Client: What is the target?

Consultant: A FeoA family protein from Methanomicrobiaceae, possibly just one domain. FeoA proteins are associated with ferrous iron uptake.

Client: The target sequence is MKKKLSEMDFGDYGTVCEISSNKSGLRALGVREGKTLTMVTKQPVKGPVVVMLGEVEVAMGLEMADSVFVECS

My starting antibody Fv is VH: EVQLVQSGAEVKEPGSSVKVSCKASGGTSSKGVFSWVRQAPGQGLEWMGVIFVKPGLINYAQKFQGRVTITADESTTTVYMELSSLRSDDTALYYCARAEQIKDEDGNSHIIMDPWGQGTLVTVSS VL: AIRMTQSPSSLSASVGDRVTITCRASQSIDDGLNWYQQKPGKAPKVLIYGASNLESGVPSRFSGSGSGTDFTLTISRLQPEDFATYYCQQYRTLSWSFGGGTKVEIK

Predicted starting complex, target first:
């Protein structure tokens, strides 16, 4: 099931399948197509969205998370 | 309505290991997130680690890194915590707790630990 | 790891008193903080989540405030059933942590 990273719930996991914008910024965080990630913190007000990317905890704002599409398991 | 039932009290020798089980029942299974927290007699709560049963993501408190192992058995809906190289200051009540998302009135998400198991007393003889 | 410093470690109060407990984080945790109540022989129970949101079934005399690094739990009119130990807990990072606890005792 495909959804935006910003729409994932705590404990959701999946594989990045598309990045619509901010590609260089997201690559700098280690986020790219084919990477698996797990939603580990979803802050309530204005973000950030926090995911585990392997052993690395990565935080990003909601606008950046809106650019990341995940095939959720 | 999720209930967490832990294994019984244990008495251990220094240098040994203990493995505590936490069985989840009542509607949550393979996608659960579970935390282990201990409490020494008369002391505060001390977080030990968390497991996201799927995809098997685990994070340990630095204090316990190298001595603690958290695992899950999806077929029995049971989470385990094993603490090795026990010493007398590991005497404590060991809790498992489910971590879950809760939404406020504005729709924002937060994370709480609820419910908790009944606790398992581990006594390390001196 | 984010260190959570609670104060006071204990306090004595009478029924009807206003009680204030503070929690300070070693770095900003936004509003990613919970308050738990623990009575002797029982597992902790969530009172307040996300700094200020009252959990279902918790009396309105409990309130929470703060964001960033400084947080407060207030009990406006202490009742006999409120004598317990209170813990703050942050979930802003995956490496969760608790404050040292505040024991509220009857005077």
């Amino acid at each position: 099931m495909k959804k935006k990273l910003s729409e994932m719930d705590f404990g959701d996991y999946g594989t990045v399948c598309e990045i619509s914008s901010n590609k260089s910024g997201l690559r700098a965080l280690g986020v790219r197509e084919g990477k698996t990630l797990t939603m580990v913190t979803k802050q309530p007000v204005k973000g950030p969205v926090v995911v585990m990317l392997g052993e690395v905890e990565v935080a990003m704002g909601l606008e950046m998370a809106d650019s990341v599409f995940v095939e959720c398991s | 309505e999720v209930q967490l039932v832990q294994s019984g009290a244990e008495v251990k020798e220094p240098g040994s290991s203990v493995k505590v089980s936490c069985k989840a029942s009542g509607g949550t299974s393979s996608k659960g997130v579970f935390s282990w927290v201990r409490q020494a007699p008369g002391q505060g709560l001390e977080w030990m680690g968390v497991i996201f049963v799927k995809p098997g993501l685990i994070n340990y408190a630095q204090k316990f890194q190298g001595r603690v192992t958290i695992t899950a058995d999806e077929s029995t809906t049971t989470v385990y915590m094993e603490l090795s190289s026990l010493r007398s200051d590991d005497t404590a009540l060991y809790y498992c707790a489910r971590a879950e998302q809760i939404k406020d009135e504005d729709g924002n998400s937060h994370i709480i630990m609820d419910p908790w198991g009944q606790g398992t007393l581990v006594t390390v003889s001196s | 790891a984010i260190r959570m410093t609670q104060s006071p470690s204990s306090l004595s109060a009478s029924v009807g008193d206003r009680v204030t407990i503070t929690c300070r984080a070693s770095q900003s945790i936004d509003d990613g903080l919970n308050w738990y109540q623990q009575k002797p022989g029982k597992a902790p129970k969530v009172l307040i989540y996300g700094a200020s949101n009252l959990e279902s079934g918790v009396p309105s005399r409990f309130s929470g405030s703060g964001s960033g690094t400084d947080f407060t739990l207030t009990i406006s009119r202490l009742q006999p059933e409120d004598f317990a130990t209170y813990y703050c807990q942050q979930y802003r990072t995956l490496s969760w942590s608790f404050g040292g606890g505040t024991k509220v005792e009857i005077k």

Where is the site?

Consultant: Mainly on the target's strands, including Y13, T38 to Q43, P48, M52 and E57, with loop residues such as D9, F10 and P44. Numbering is sequential along each chain, and I mark binder residues heavy or light. Every structure and binding verdict here comes from prediction, not measurement. Each candidate is built on the reference, the best design so far.

Client: Weaker or stronger: the binder with heavy F52Y and Q101L plus light D31M and R92S?

Consultant: Predicted weaker. In the reference, heavy F52 rests against target F10, G11, T38 and V40, and heavy Q101 hydrogen-bonds to D9 and F10. Light D31 meets P44, and light R92 meets Q43 and P48. Leucine cannot make glutamine's side-chain hydrogen bonds, but without a reliable pose no swap can be singled out.

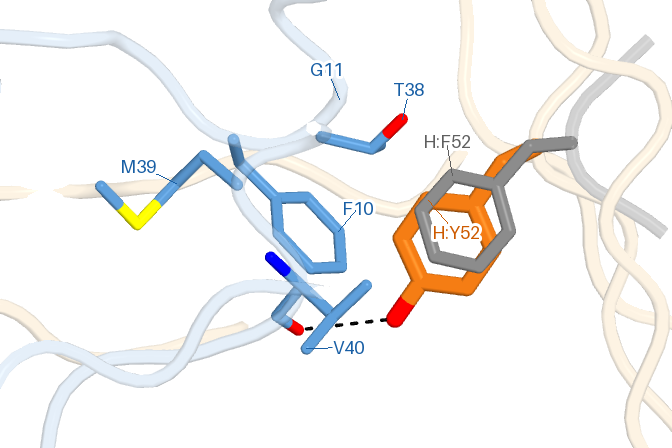
Heavy F52Y near target F10, G11, T38 and V40, with the old side chain gray, the new orange and the target blue. Throughout, dashed lines are the polar contacts of just the one model drawn; the text follows the consensus of the predictions, so the two can differ.

Client: Do heavy S109T and light G32K strengthen or weaken the complex?

Consultant: They weaken it, by prediction. Both original residues only graze the target around Q43. Lysine may crowd a spot where glycine fits, though the candidate's placement is too uncertain to tell.

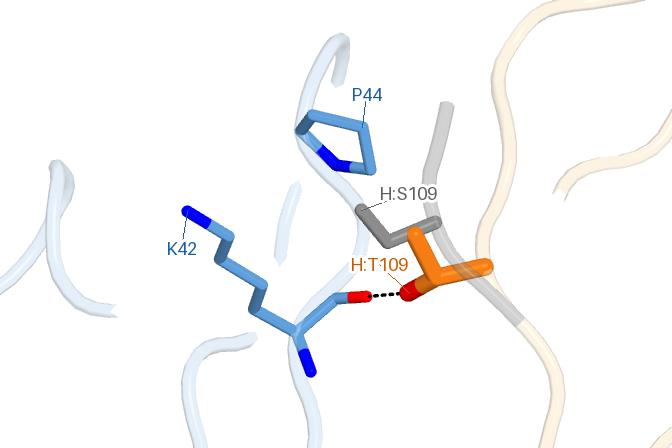
Heavy S109T beside target K42 and P44.

Client: What happens to binding with heavy D104S and light D30N?

Consultant: It likely stays put. Heavy 104 loses a faint touch on P44, and light 30 still brushes P48. Neither charge seems important.

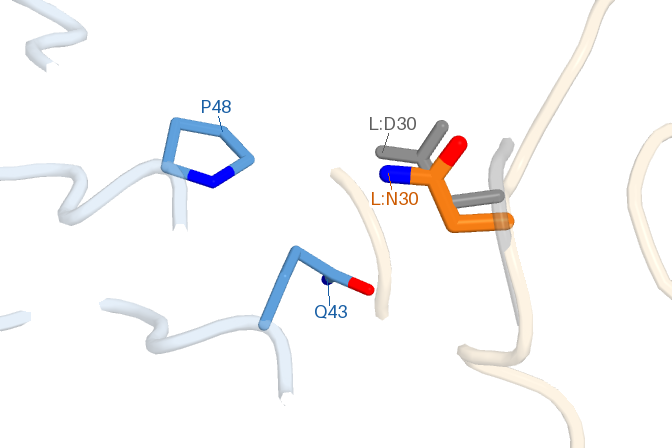
Light D30N beside target Q43 and P48.

Client: Do light D30F and T93S hurt binding?

Consultant: No, they are predicted to help, and this becomes the reference. The phenylalanine in CDR-L1 lies against G47 and P48, a surface suited to a nonpolar ring. Light S93 hydrogen-bonds to E57, which threonine only skimmed, and light R92 gains a salt bridge to E57. Either swap could contribute.

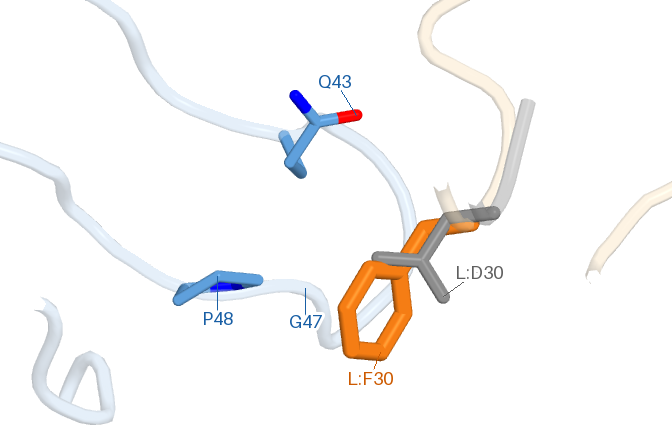
Light D30F with target Q43, G47 and P48.

Client: Weaker or stronger with heavy N108Y and I111V?

Consultant: Weaker, as modelled. In CDR-H3, tyrosine keeps asparagine's contact with P44, while the shorter valine holds F10 but loses T41. That lost reach may be the cost.

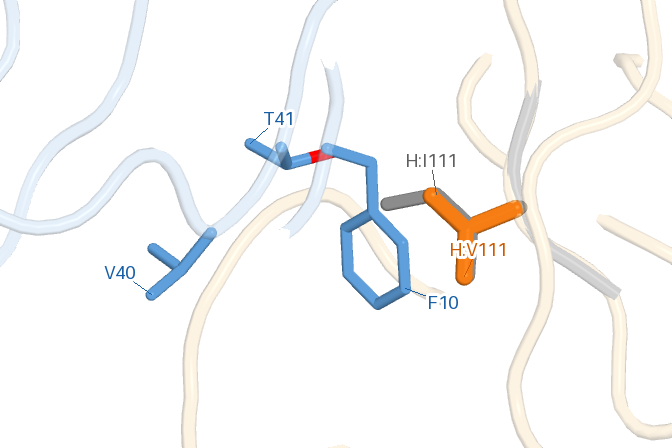
Heavy I111V with target F10, V40 and T41.

Client: Does heavy S109E strengthen or weaken the complex?

Consultant: Neither, in the prediction. Serine hardly engaged the target. Glutamate forms a salt bridge with K42 but sits near the negative D9, so the effects may cancel.

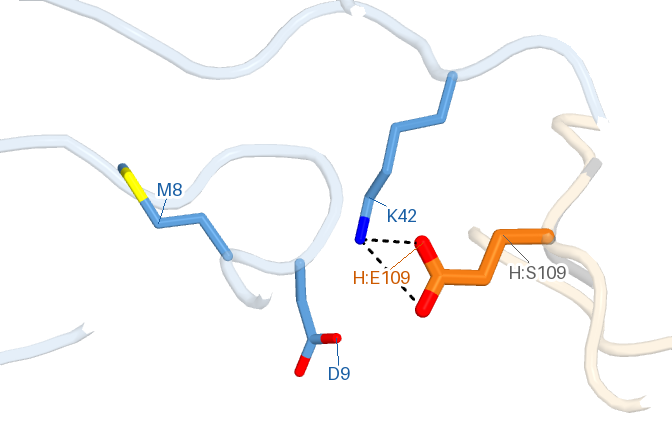
Heavy S109E near target D9 and K42.

Client: What happens to binding in the light Y91N variant?

Consultant: Likely little change. Tyrosine only brushed T41 and Q43. The asparagine's backbone hydrogen-bonds to T41, while light R92 loses its bridge to E57.

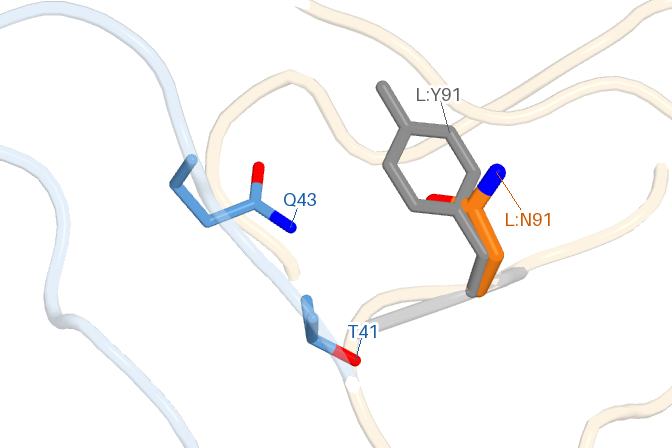
Light Y91N beside target T41 and Q43.

Client: Does heavy L57D hurt binding?

Consultant: Yes, it is expected to. Leucine in CDR-H2 covered T38 and M52. Aspartate hydrogen-bonds to T38 and touches M52 and G54, but a charge probably suits the greasy methionine poorly. Heavy Q101 also loses D9, and light F30 loses G47.

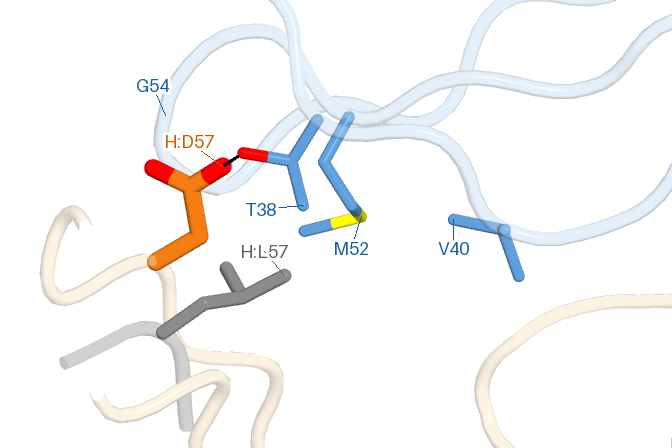
Heavy L57D with target T38, M52 and G54.

Client: Weaker or stronger with heavy K54W and P55I?

Consultant: Predicted much weaker, with no trustworthy pose. Both original residues lean on Y13. Added bulk or the loss of proline's rigidity could disturb CDR-H2.

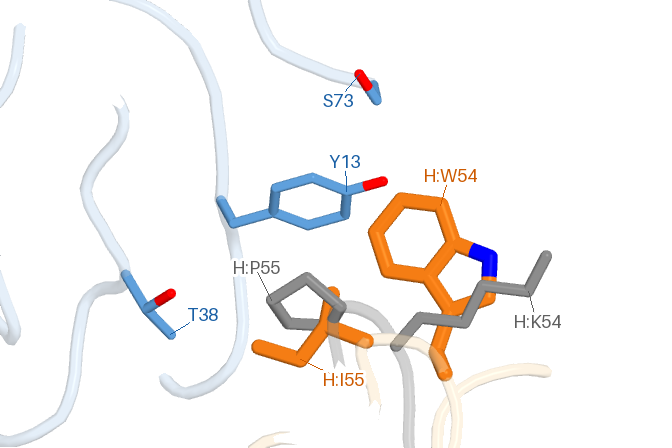
Heavy K54W and P55I near target Y13 and T38.

Client: Do heavy F52L and light L94D strengthen or weaken the complex?

Consultant: They weaken it greatly in the model, leaving the pose unresolved. Heavy F52 loses the ring that lay against F10, and light 94 puts a charge where leucine met V40 and M52, close to the acidic E57. Either could be costly.

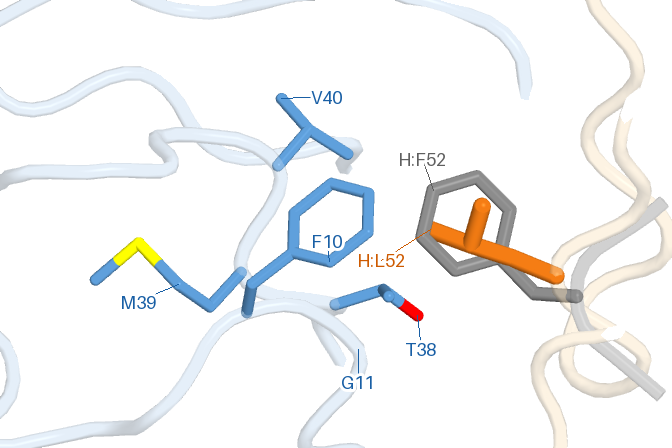
Heavy F52L with target F10, G11, T38 and V40.

Client: What happens to binding with light F30M?

Consultant: It likely goes down. Methionine keeps P48 but loses G47, and light R92 lets go of P48 and E57. A flat ring seems to fit better than a flexible chain.

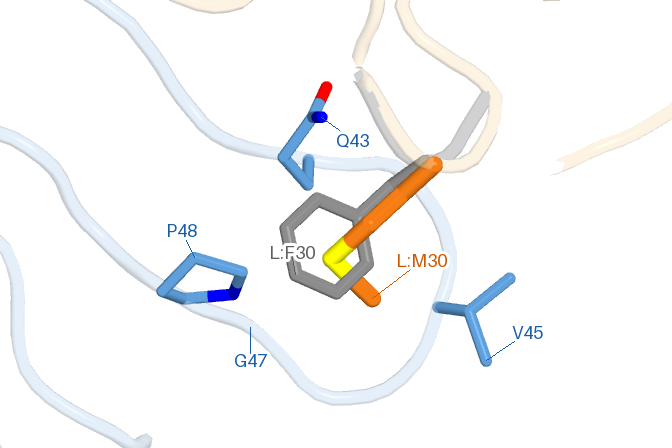
Light F30M near target G47 and P48.

Client: Does light Y91I hurt binding?

Consultant: Yes, by prediction. Its backbone bonds to T41, and light R92 loses the E57 bridge. Asparagine did the same at no clear cost, so these contacts don't explain the drop.

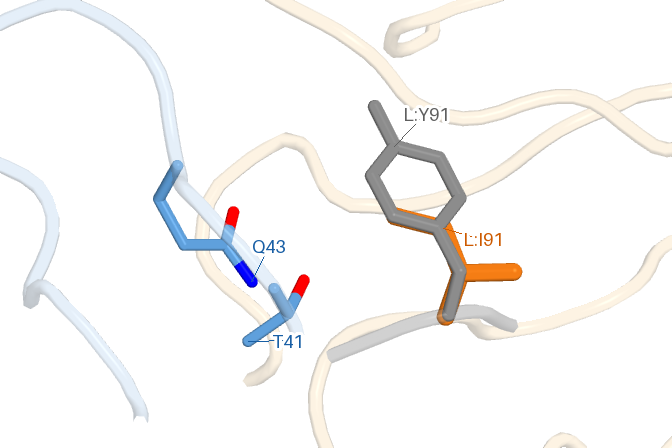
Light Y91I beside target T41 and Q43.

Client: Weaker or stronger with heavy P55I, E100F and S109E plus light R92H?

Consultant: Far weaker, as computed, with no dependable placement. In the reference, heavy P55 meets Y13, heavy E100 skims F10, and light R92 reaches Q43, P48 and E57. Heavy S109E alone was neutral. Heavy P55I was also in an earlier steep drop, making it a suspect only.

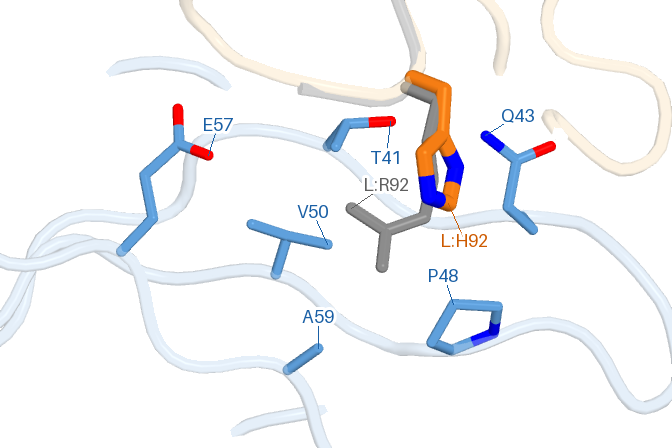
Light R92H near target Q43, P48 and E57.

Client: Does light D31F strengthen or weaken the complex?

Consultant: It strengthens the predicted complex and becomes the reference. Aspartate only grazed Q43 and P44. Phenylalanine settles against P44, and its backbone hydrogen-bonds to Q43. Aromatic rings pair well with proline, which plausibly outweighs heavy F52 losing V40 and light R92 losing P48.

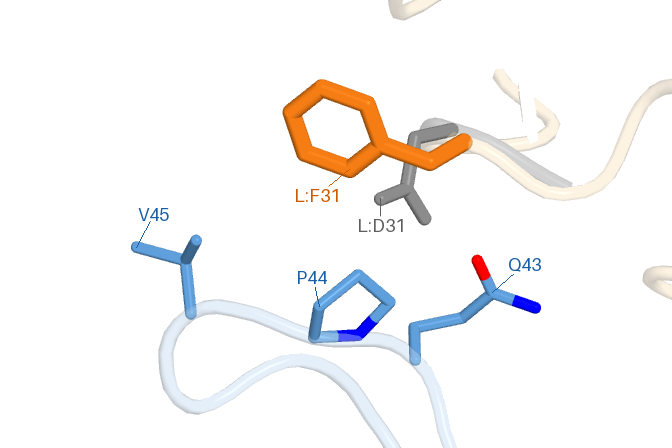
Light D31F with target Q43, P44 and V45.

Client: What happens to binding with light F30W and Y91K?

Consultant: It likely falls. Tryptophan adds G47 to the Q43 and P48 contacts, and lysine stays as peripheral as tyrosine. But light R92 and L94 lose their bonds to E57, which may outweigh the extra coverage.

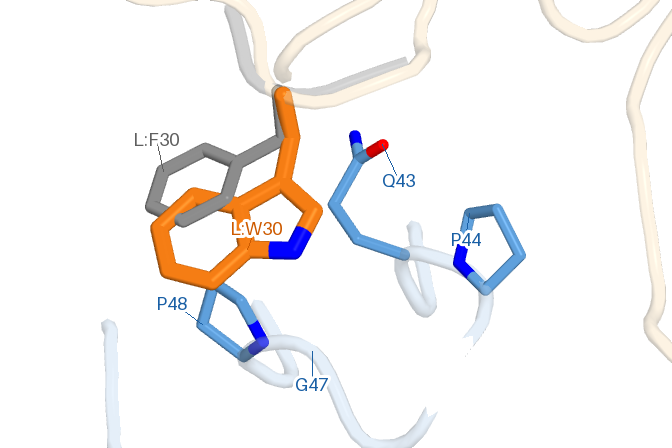
Light F30W with target Q43, G47 and P48.

Client: Do heavy K54R and N108Q plus light R92L and S95P hurt binding?

Consultant: No, they bring a large predicted gain, and this becomes the reference. Heavy R54 keeps Y13, and heavy Q108 keeps P44. Light 92 trades the E57 salt bridge for leucine packing against Q43, and light L94 loses V40. Light P95, like the serine, makes no lasting contact but might stiffen CDR-L3. The contacts don't account for so large a gain, and no swap is isolated.

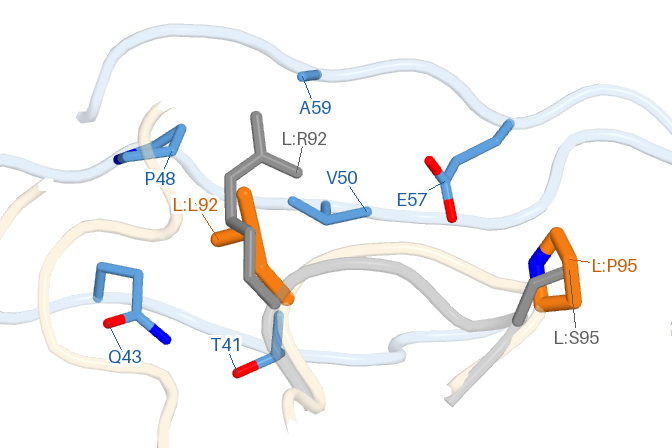
Light R92L and S95P near target Q43, P48 and E57.

Client: Weaker or stronger with heavy P55W and N59V plus light F30W and G32D?

Consultant: Predicted much weaker, without a credible pose. In the reference, heavy P55 meets Y13, heavy N59 makes no stable contact, light F30 covers Q43 and P48, and the light G32 backbone bonds to Q43. Larger side chains may crowd these contacts.

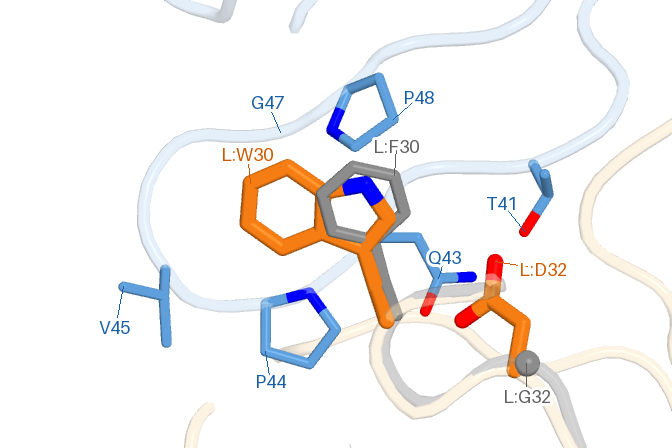
Light F30W and G32D overlaid on the reference's pose, near target Q43, P44 and P48.

Client: Which design is best overall?

Consultant: The one carrying heavy K54R and N108Q with light D30F, D31F, R92L, T93S and S95P. It is predicted to bind far better than the start, with a confidently modelled interface.

Its sequence is VH: EVQLVQSGAEVKEPGSSVKVSCKASGGTSSKGVFSWVRQAPGQGLEWMGVIFVRPGLINYAQKFQGRVTITADESTTTVYMELSSLRSDDTALYYCARAEQIKDEDGQSHIIMDPWGQGTLVTVSS VL: AIRMTQSPSSLSASVGDRVTITCRASQSIFFGLNWYQQKPGKAPKVLIYGASNLESGVPSRFSGSGSGTDFTLTISRLQPEDFATYYCQQYLSLPWSFGGGTKVEIK

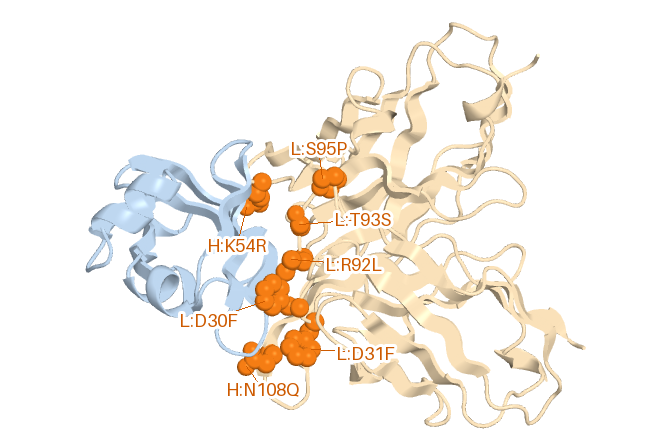
The final complex, with the target pale blue, the binder pale orange and the changed side chains as orange spheres.

Client: So what does this target want?

Consultant: The predictions favor nonpolar packing edged with hydrogen bonds. Target F10 is enclosed by heavy V33, F52, A99 and I111 and light W96, with heavy Q101 bonding to D9 and the F10 backbone. Phenylalanines at light 30 and 31 suit the stretch from Q43 to P48. Leucines at heavy 57 and light 94 cover M52, and heavy R54 and P55 meet Y13. Light S93 and the light L94 backbone hold E57, where a salt bridge appears dispensable.

They disfavor aspartate at heavy 57, methionine at light 30 and isoleucine at light 91. Be wary too of replacing heavy F52, heavy P55 or light G32, though those changes only came alongside other swaps.